Building a nanobody interface against a DUF2147 domain-containing protein

The target was a DUF2147 domain-containing protein from Sphingomonas, and the binder was a nanobody of 117 residues. Every structure and every outcome described here was computed by a model; none has been tested at the bench.

Target sequence: MDWKKPLFAAAALLAVAPSMAAASPLEGRWINPKHSVTVRIGACGPTMCGRVVDASPRAREKAAAGGTPNLIGTPLLTNLAAANGGWKGSVFVPDHNIRASANLKLLAPNQLKVQGCVLAGLLCRSQVWTRID

Starting nanobody sequence: QVQLQESGGGLVEAGGSLRLSCLGSGLTSSFVVIGWFRQAPGKEREFVASIRTSDGSTNYADSVKGRFTISRDNAKNTVYLQMSSLKPEDTAVYYCAGARDPYDFVWGQGTQVTVSS

Folding the sequences together gives this model.
């Protein structure tokens, strides 16, 4: 025969599991090699994106001249999804108002290789971004 | 410093043709790729066509394949965009660009192309 337990659950409330989307090792703040732009990478719906959170006066001036007057908050990395042991997506280059394909790979926990390719893959270059948090 | 100067823009009827020119001293010796971009009002700048300086290989955006042809004349330091079968949606400012890498572009000032219906 069953035990009927009284229904007083104590209110252990709890459970508060913070609802984590799984934290990605890509999440955090990253600065470019020139130390002129800092981007925060995090979840953006089903993919990840990176938005500018800090930029030098010269970086802001060049972005505005290229057609991006409000560089802070601008998504530079978009649609980042896991691929090939890293991430693929897009990178926006505000100084030139162009969008490139992006391939990202962690070389170390604090070192992110960002490859941008333009002109349908004809011209590519990599940078290593550094985690600052 | 290489400066790029576009010419040949203007008003043309739909179905017509136009040739754009991009002149730059040292154009083919200073860049890895030379190409054309365009920007319509309220839109991002988009790739149109490119030519690699080392071997003359070309690429085109899907929207212009079969209608536009990029070519060069190294002796004149000039790159051309021959545009045919023009449509109203080709209306934009067309920019010549030389690139050394994805973060190092030199731009002309642009030439307006307007395709009337």
């Amino acid at each position: 025969m069953d035990w009927k337990k009284p229904l007083f659950a104590a209110a252990a409330l709890l459970a508060v599991a913070p609802s984590m989307a799984a934290a990605s090792p890509l999440e955090g703040r990253w600065i470019n090699p020139k130390h002129s732009v800092t981007v925060r990478i995090g979840a953006c719906g089903p993919t990840m994106c990176g938005r500018v959170v800090d930029a030098s006066p010269r970086a802001r001036e060049k972005a505005a001249a290229g057609g991006t007057p409000n560089l802070i908050g601008t998504p530079l990395l978009t649609n980042l999804a896991a691929a090939n042991g890293g991430w693929k997506g897009s990178v926006f280059v505000p100084d030139h108002n162009i969008r490139a394909s992006a391939n990202l790979k962690l070389l170390a926990p604090n070192q992110l290789k960002v490859q941008g390719c333009v002109l349908a893959g004809l011209l590519c270059r990599s940078q290593v971004w550094t985690r600052i948090d | 410093q290489v400066q790029l100067q576009e010419s040949g823009g203007g008003l043309v009827e739909a179905g017509g043709s136009l040739r754009l020119s991009c002149l730059g001293s040292g154009l083919t010796s200073s860049f890895v790729v030379i190409g054309w971009f365009r920007q319509a009002p309220g839109k991002e700048r988009e790739f149109v066509a490119s030519i690699r300086t080392s071997d003359g290989s070309t690429n085109y955006a899907d929207s212009v394949k079969g209608r536009f042809t990029i070519s060069r004349d190294n002796a004149k330091n000039t790159v051309y965009l021959q545009m045919s079968s023009l449509k109203p949606e080709d209306t934009a400012v067309y920019y010549c660009a030389g690139a050394r890498d994805p973060y190092d572009f030199v731009w002309g000032q642009g030439t307006q192309v307007t395709v009337s219906s």

Residues are numbered sequentially along each chain, so the nanobody positions do not follow an antibody numbering scheme. The starting design sat against target strands and loops that offered a greasy surface (Ile98, Val118, Leu119, Leu122, Leu123) edged by charge (Arg99, Arg125). From CDR1, binder Val32 rested on target Leu123 and Val33 on Leu119. In CDR2, the Arg52 side chain hydrogen-bonded to the backbone of target Leu122. In CDR3, Asp101 formed a salt bridge with target Arg125, Pro102 nestled among Gly116, Val118, Leu123, Cys124 and Arg125, Tyr103 lay against Val93, Arg125 and Gln127, and Phe105 covered His96, Ile98 and Val118. The framework contributed too: Phe37 and Phe47 met target Leu119, Glu44 paired with Arg99, and Arg45 and Trp107 engaged His96. This design was the first reference.

Trial 1 combined p.Asn59Trp in CDR2 with p.Asp101Tyr in CDR3. The double variant's predicted affinity for the target decreased, and the reference stayed. Asn59 had only grazed target Leu119 and Leu122, whereas Asp101 held the salt bridge with Arg125. The model could not place the variant reliably. Tyrosine carries no negative charge to pair with Arg125, which may have contributed, but the two substitutions were not separated.

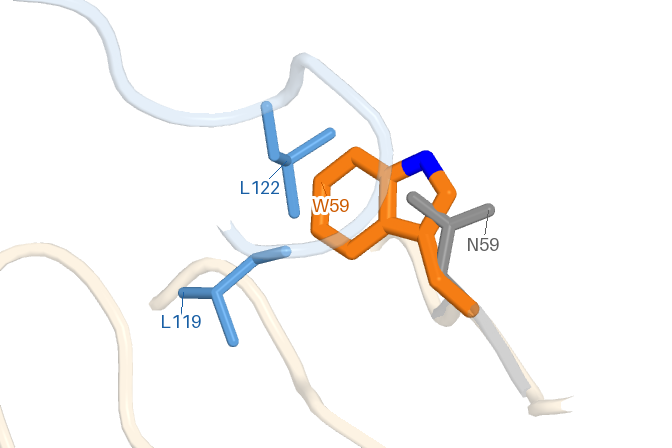
Close-up of p.Asn59Trp laid onto the earlier design's pose, with the old side chain in gray, the new one in orange, and target Leu119 and Leu122 in blue. Here and below, any dashes link polar atoms that lie close in one sampled model; the description keeps to bonds found in a majority of the models.

Trial 2 tested p.Ser57Arg in CDR2. Next to the reference, the variant was predicted to bind the target about equally well, so it was not carried forward. Ser57 had made no steady contact with the target; Arg57 lay against Leu122, probably through the carbon-rich part of its long side chain. Elsewhere, binder Phe47 and Asn59 now touched target Ala120, and the Ser50 side chain hydrogen-bonded to the backbone of Leu119. Why these additions brought no predicted gain is not clear from the contacts.

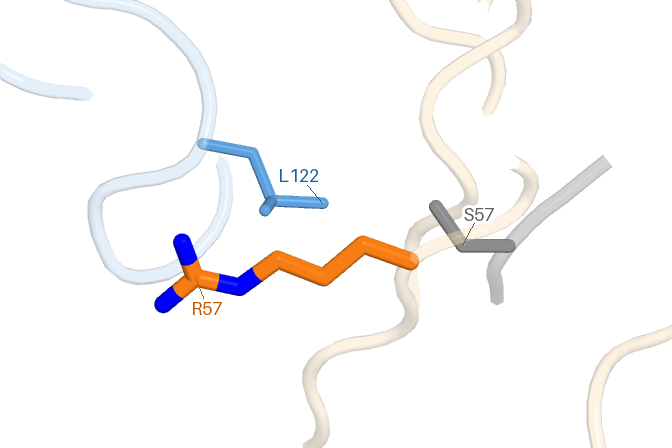
Close-up of p.Ser57Arg beside target Leu122.

Trial 3 placed a charge in CDR3 with p.Pro102Lys. As a result of this substitution, predicted affinity decreased, and the reference was kept. Pro102 had been in contact with target Gly116, Val118, Leu123, Cys124 and Arg125, and the model gave no dependable placement for the lysine variant. A likely reason is that a positive charge suits neither the nonpolar residues there nor the nearby positive Arg125.

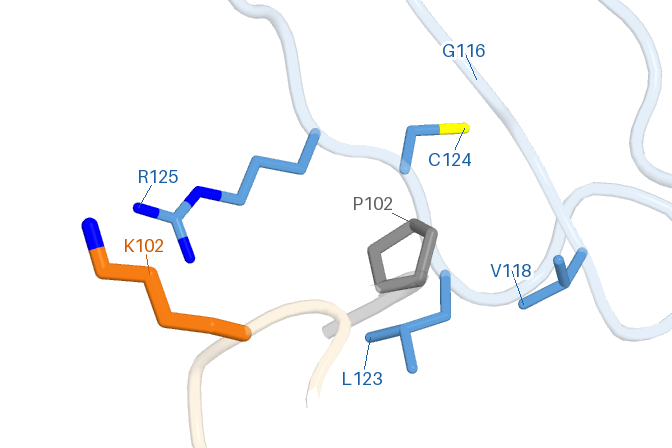
Close-up of p.Pro102Lys laid onto the earlier design's pose, with target Gly116, Val118, Leu123, Cys124 and Arg125.

Trial 4 enlarged a small CDR3 residue with p.Ala99Phe. The variant's predicted affinity for the target decreased, leaving the reference unchanged. Ala99 had made only light contact with target Leu123, and the variant's pose could not be trusted. Phenylalanine is nonpolar, as the neighboring leucine is, so its much greater bulk is the likelier problem.

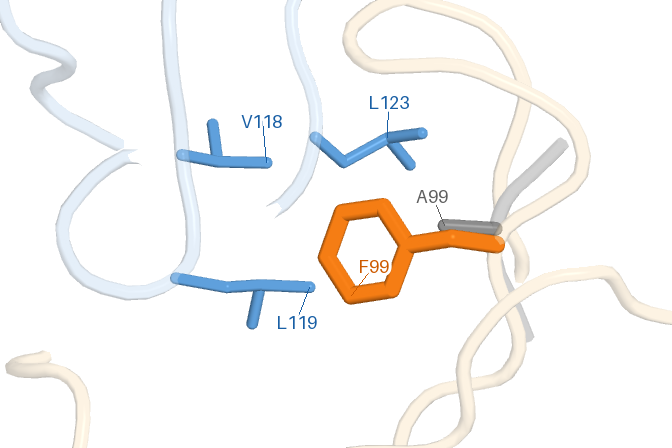
Close-up of p.Ala99Phe near target Val118, Leu119 and Leu123.

Trial 5 made a conservative change in CDR1, p.Ile34Val. Next to the reference, the variant was predicted to bind the target about equally well, and it was not adopted. Neither isoleucine nor valine at position 34 made a steady contact with the target. Both are nonpolar and differ little in size, which fits the small effect.

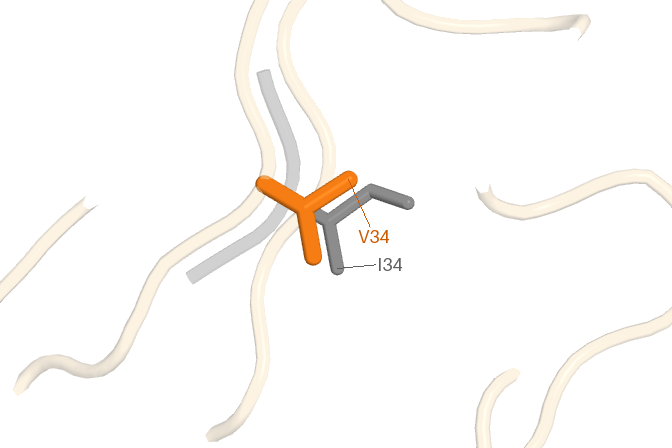
Close-up of p.Ile34Val, where no target residue is close enough to be drawn.

Trial 6 paired p.Val32Ile in CDR1 with p.Phe105Leu in CDR3. As a result of the pair, predicted affinity decreased, and the reference stayed in place. Val32 had rested on target Leu123, while Phe105 had covered His96, Ile98 and Val118. No trustworthy pose emerged for the variant. Leucine lacks the aromatic ring of phenylalanine, a plausible loss beside His96, though the trial cannot say which substitution did the harm.

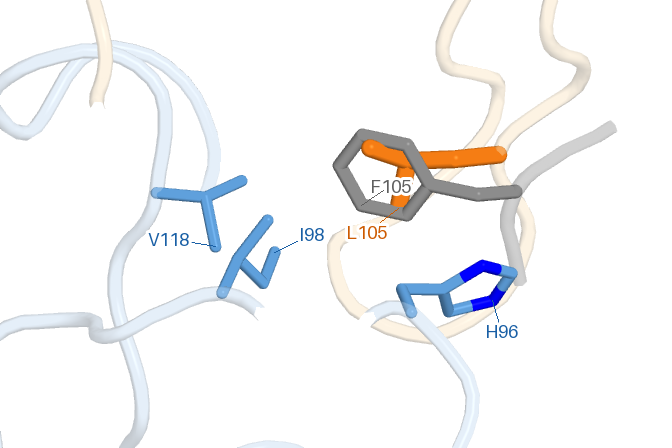
Close-up of p.Phe105Leu with target His96, Ile98 and Val118.

Trial 7 returned to the CDR3 acid with p.Asp101Glu. The variant's predicted affinity for the target decreased, so the reference was retained. Asp101 had both touched target Arg125 and formed a salt bridge with it. Glutamate keeps the negative charge but is longer, and the model lost confidence in the pose. Charge alone therefore seems insufficient here; the shorter side chain may fit better.

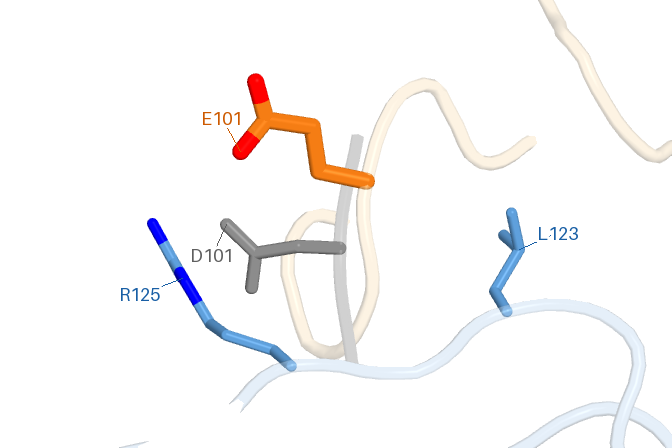
Close-up of p.Asp101Glu with target Leu123 and Arg125.

Trial 8 joined two CDR3 substitutions, p.Arg100Val and p.Phe105His. Next to the reference, the double variant was predicted to bind the target worse, and it was set aside. Arg100 had only brushed target Leu123, but Phe105 had lain across His96, Ile98 and Val118. The variant's placement was unreliable. Histidine is aromatic but more polar than phenylalanine, perhaps a poorer match for Ile98 and Val118, although the shares of the two changes remain unknown.

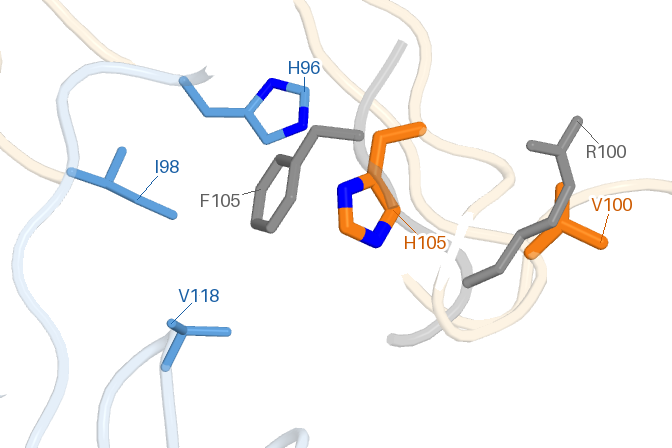
Close-up of p.Phe105His and p.Arg100Val laid onto the earlier design's pose, with target His96, Ile98 and Val118.

Trial 9 introduced two glutamines in CDR3, p.Asp101Gln and p.Phe105Gln. As a result of the pair, predicted affinity decreased, and the reference did not change. The original residues had supplied the salt bridge with target Arg125 and the aromatic cover over His96, Ile98 and Val118. Glutamine is neutral and polar, so it can replace neither the charge nor the greasy ring. The model found no firm pose, and the two effects cannot be told apart.

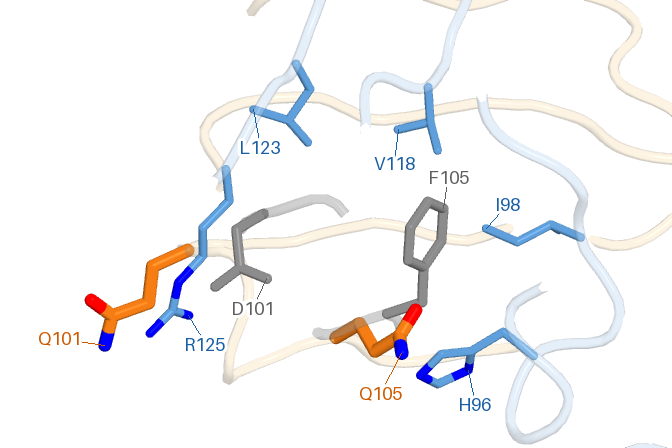
Close-up of p.Phe105Gln and p.Asp101Gln laid onto the earlier design's pose, with target His96, Ile98, Val118, Leu123 and Arg125.

Trial 10 combined p.Val32Lys in CDR1 with p.Tyr103Asp in CDR3. The double variant's predicted affinity for the target increased, and it became the new reference. Lys32 kept the contact with target Leu123. Tyr103 had touched Val93, Arg125 and Gln127; Asp103 instead formed a salt bridge with Arg125, and its backbone hydrogen-bonded to His96. The added negative charge opposite Arg125 is a reasonable explanation, but the pair was never split. The extra contacts from Phe47, Ser50 and Asn59 seen in trial 2 also appeared here, and there they had come without a predicted gain.

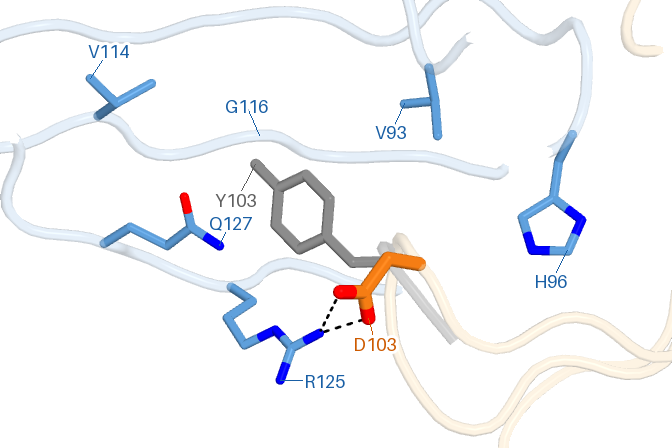
Close-up of p.Tyr103Asp with target Val93, His96, Val114, Gly116, Arg125 and Gln127.

Trial 11 repeated p.Ser57Arg, now on the new reference. Next to that design, the variant was predicted to bind the target better, and it was carried forward. Ser57 had made only slight contact with target Leu122, while Arg57 lay firmly against it, plausibly because the longer side chain covers more of the leucine. The same contact had formed in trial 2 without a gain, and the contacts do not explain why the background mattered.

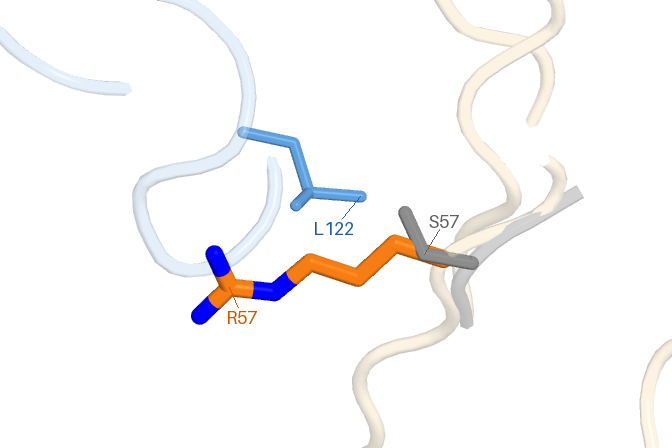
Close-up of p.Ser57Arg on the updated design, with target Leu122.

Trial 12 made Ala99 polar with p.Ala99Asn. As a result of this substitution, predicted affinity decreased by a large margin, and the reference was kept. Ala99 had lightly touched target Leu119 and Leu123, and the asparagine variant had no reliable pose. A larger, polar side chain is probably unwelcome beside two leucines.

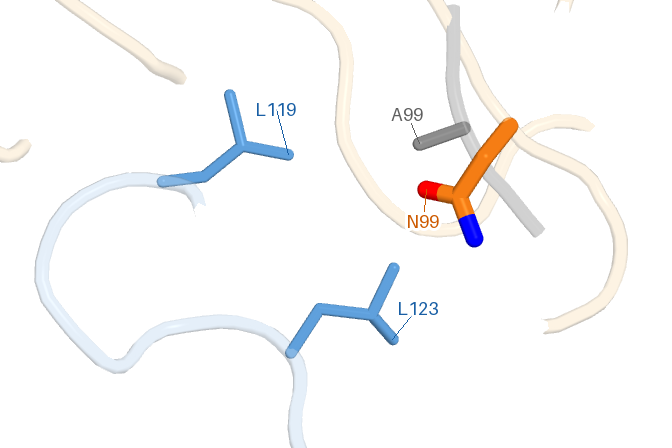
Close-up of p.Ala99Asn laid onto the earlier design's pose, with target Leu119 and Leu123.

Trial 13 trimmed a CDR2 residue with p.Thr53Ser. The variant's predicted affinity for the target was roughly maintained, and the reference stayed. Neither threonine nor serine held a steady contact with the target, and the two are similarly small and polar, so a minor effect is unsurprising.

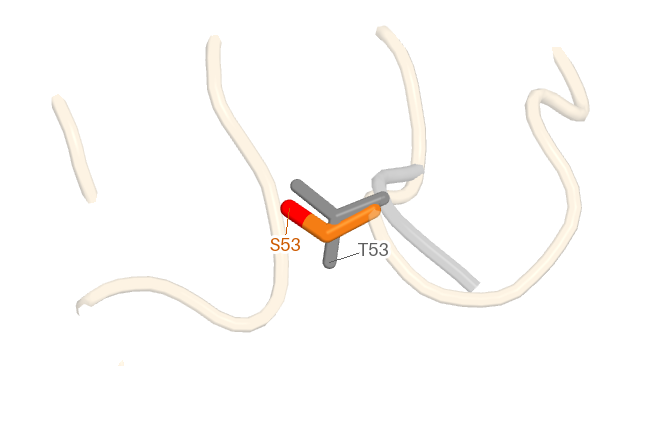
Close-up of p.Thr53Ser, where no target residue is close enough to be drawn.

Trial 14 replaced the CDR3 acid with p.Asp101Pro. Next to the reference, the variant was predicted to bind the target far worse, and it was not carried forward. Asp101 had been resting against target Arg125, and the model could not settle the proline variant. Proline has no charge to offer the arginine, which probably accounts for part of the loss.

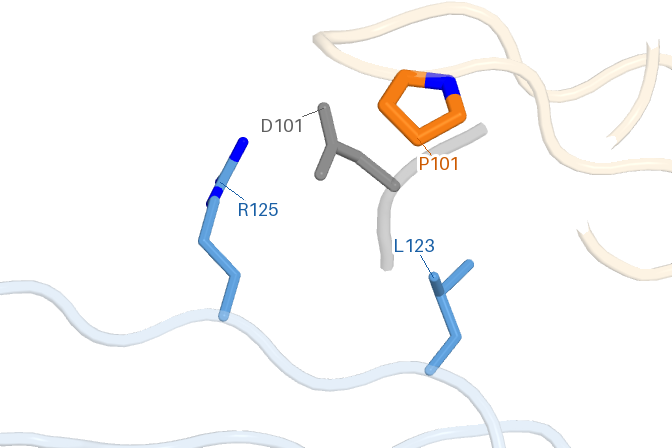
Close-up of p.Asp101Pro laid onto the earlier design's pose, with target Leu123 and Arg125.

Trial 15 removed a side chain from CDR1 with p.Val33Gly. As a result of this substitution, predicted affinity increased, and the variant became the reference. Val33 had lain against target Leu119 and Leu122; Gly33 kept only a faint contact with Leu119. The listed contacts shrank rather than grew, so they do not explain the gain.

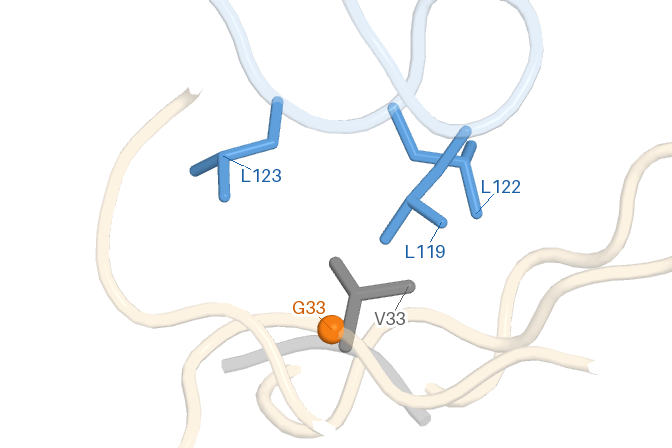
Close-up of p.Val33Gly with target Leu119, Leu122 and Leu123.

The variant from trial 15 was the best design overall. It carried p.Val32Lys, p.Val33Gly, p.Ser57Arg and p.Tyr103Asp, and was predicted to bind far better than the starting design. The model was confident of its interface, in which binder Asp101 and Asp103 both formed salt bridges with target Arg125.

Final nanobody sequence: QVQLQESGGGLVEAGGSLRLSCLGSGLTSSFKGIGWFRQAPGKEREFVASIRTSDGRTNYADSVKGRFTISRDNAKNTVYLQMSSLKPEDTAVYYCAGARDPDDFVWGQGTQVTVSS

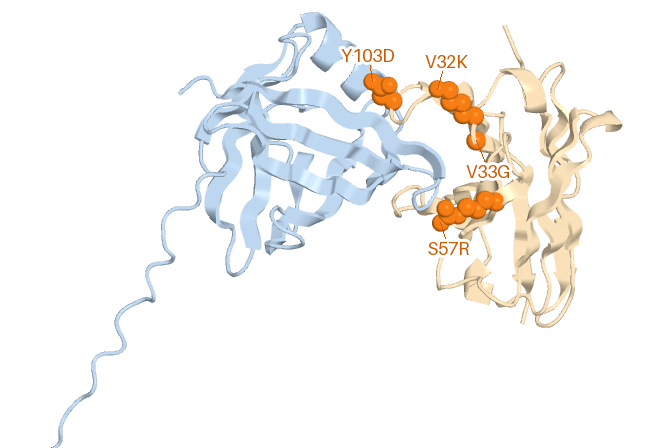
The whole final complex, with the target in pale blue, the binder in pale orange, and the side chains that differ from the start as orange spheres.

For this target, the predictions favored a binder that places negative charge near Arg125 and nonpolar surface over the neighboring strands. Position 101 called for aspartate: glutamate and proline each did worse alone, and tyrosine and glutamine did worse in pairs. Aspartate at 103 came with a gain, but only together with lysine at 32, so neither can claim it. Position 102 favored proline over lysine. Position 99 favored small, nonpolar alanine over bulky phenylalanine and, more strongly, over polar asparagine. Phenylalanine at 105 appeared worth keeping, since leucine, histidine and glutamine all accompanied losses, though always beside a second substitution. In CDR2, arginine at 57 could cover Leu122, with a benefit that depended on the rest of the design. Glycine at 33 was favored over valine for reasons the contacts leave open, a reminder that more contact does not always mean a better prediction. Positions 34 and 53, away from the target, tolerated the conservative changes tried.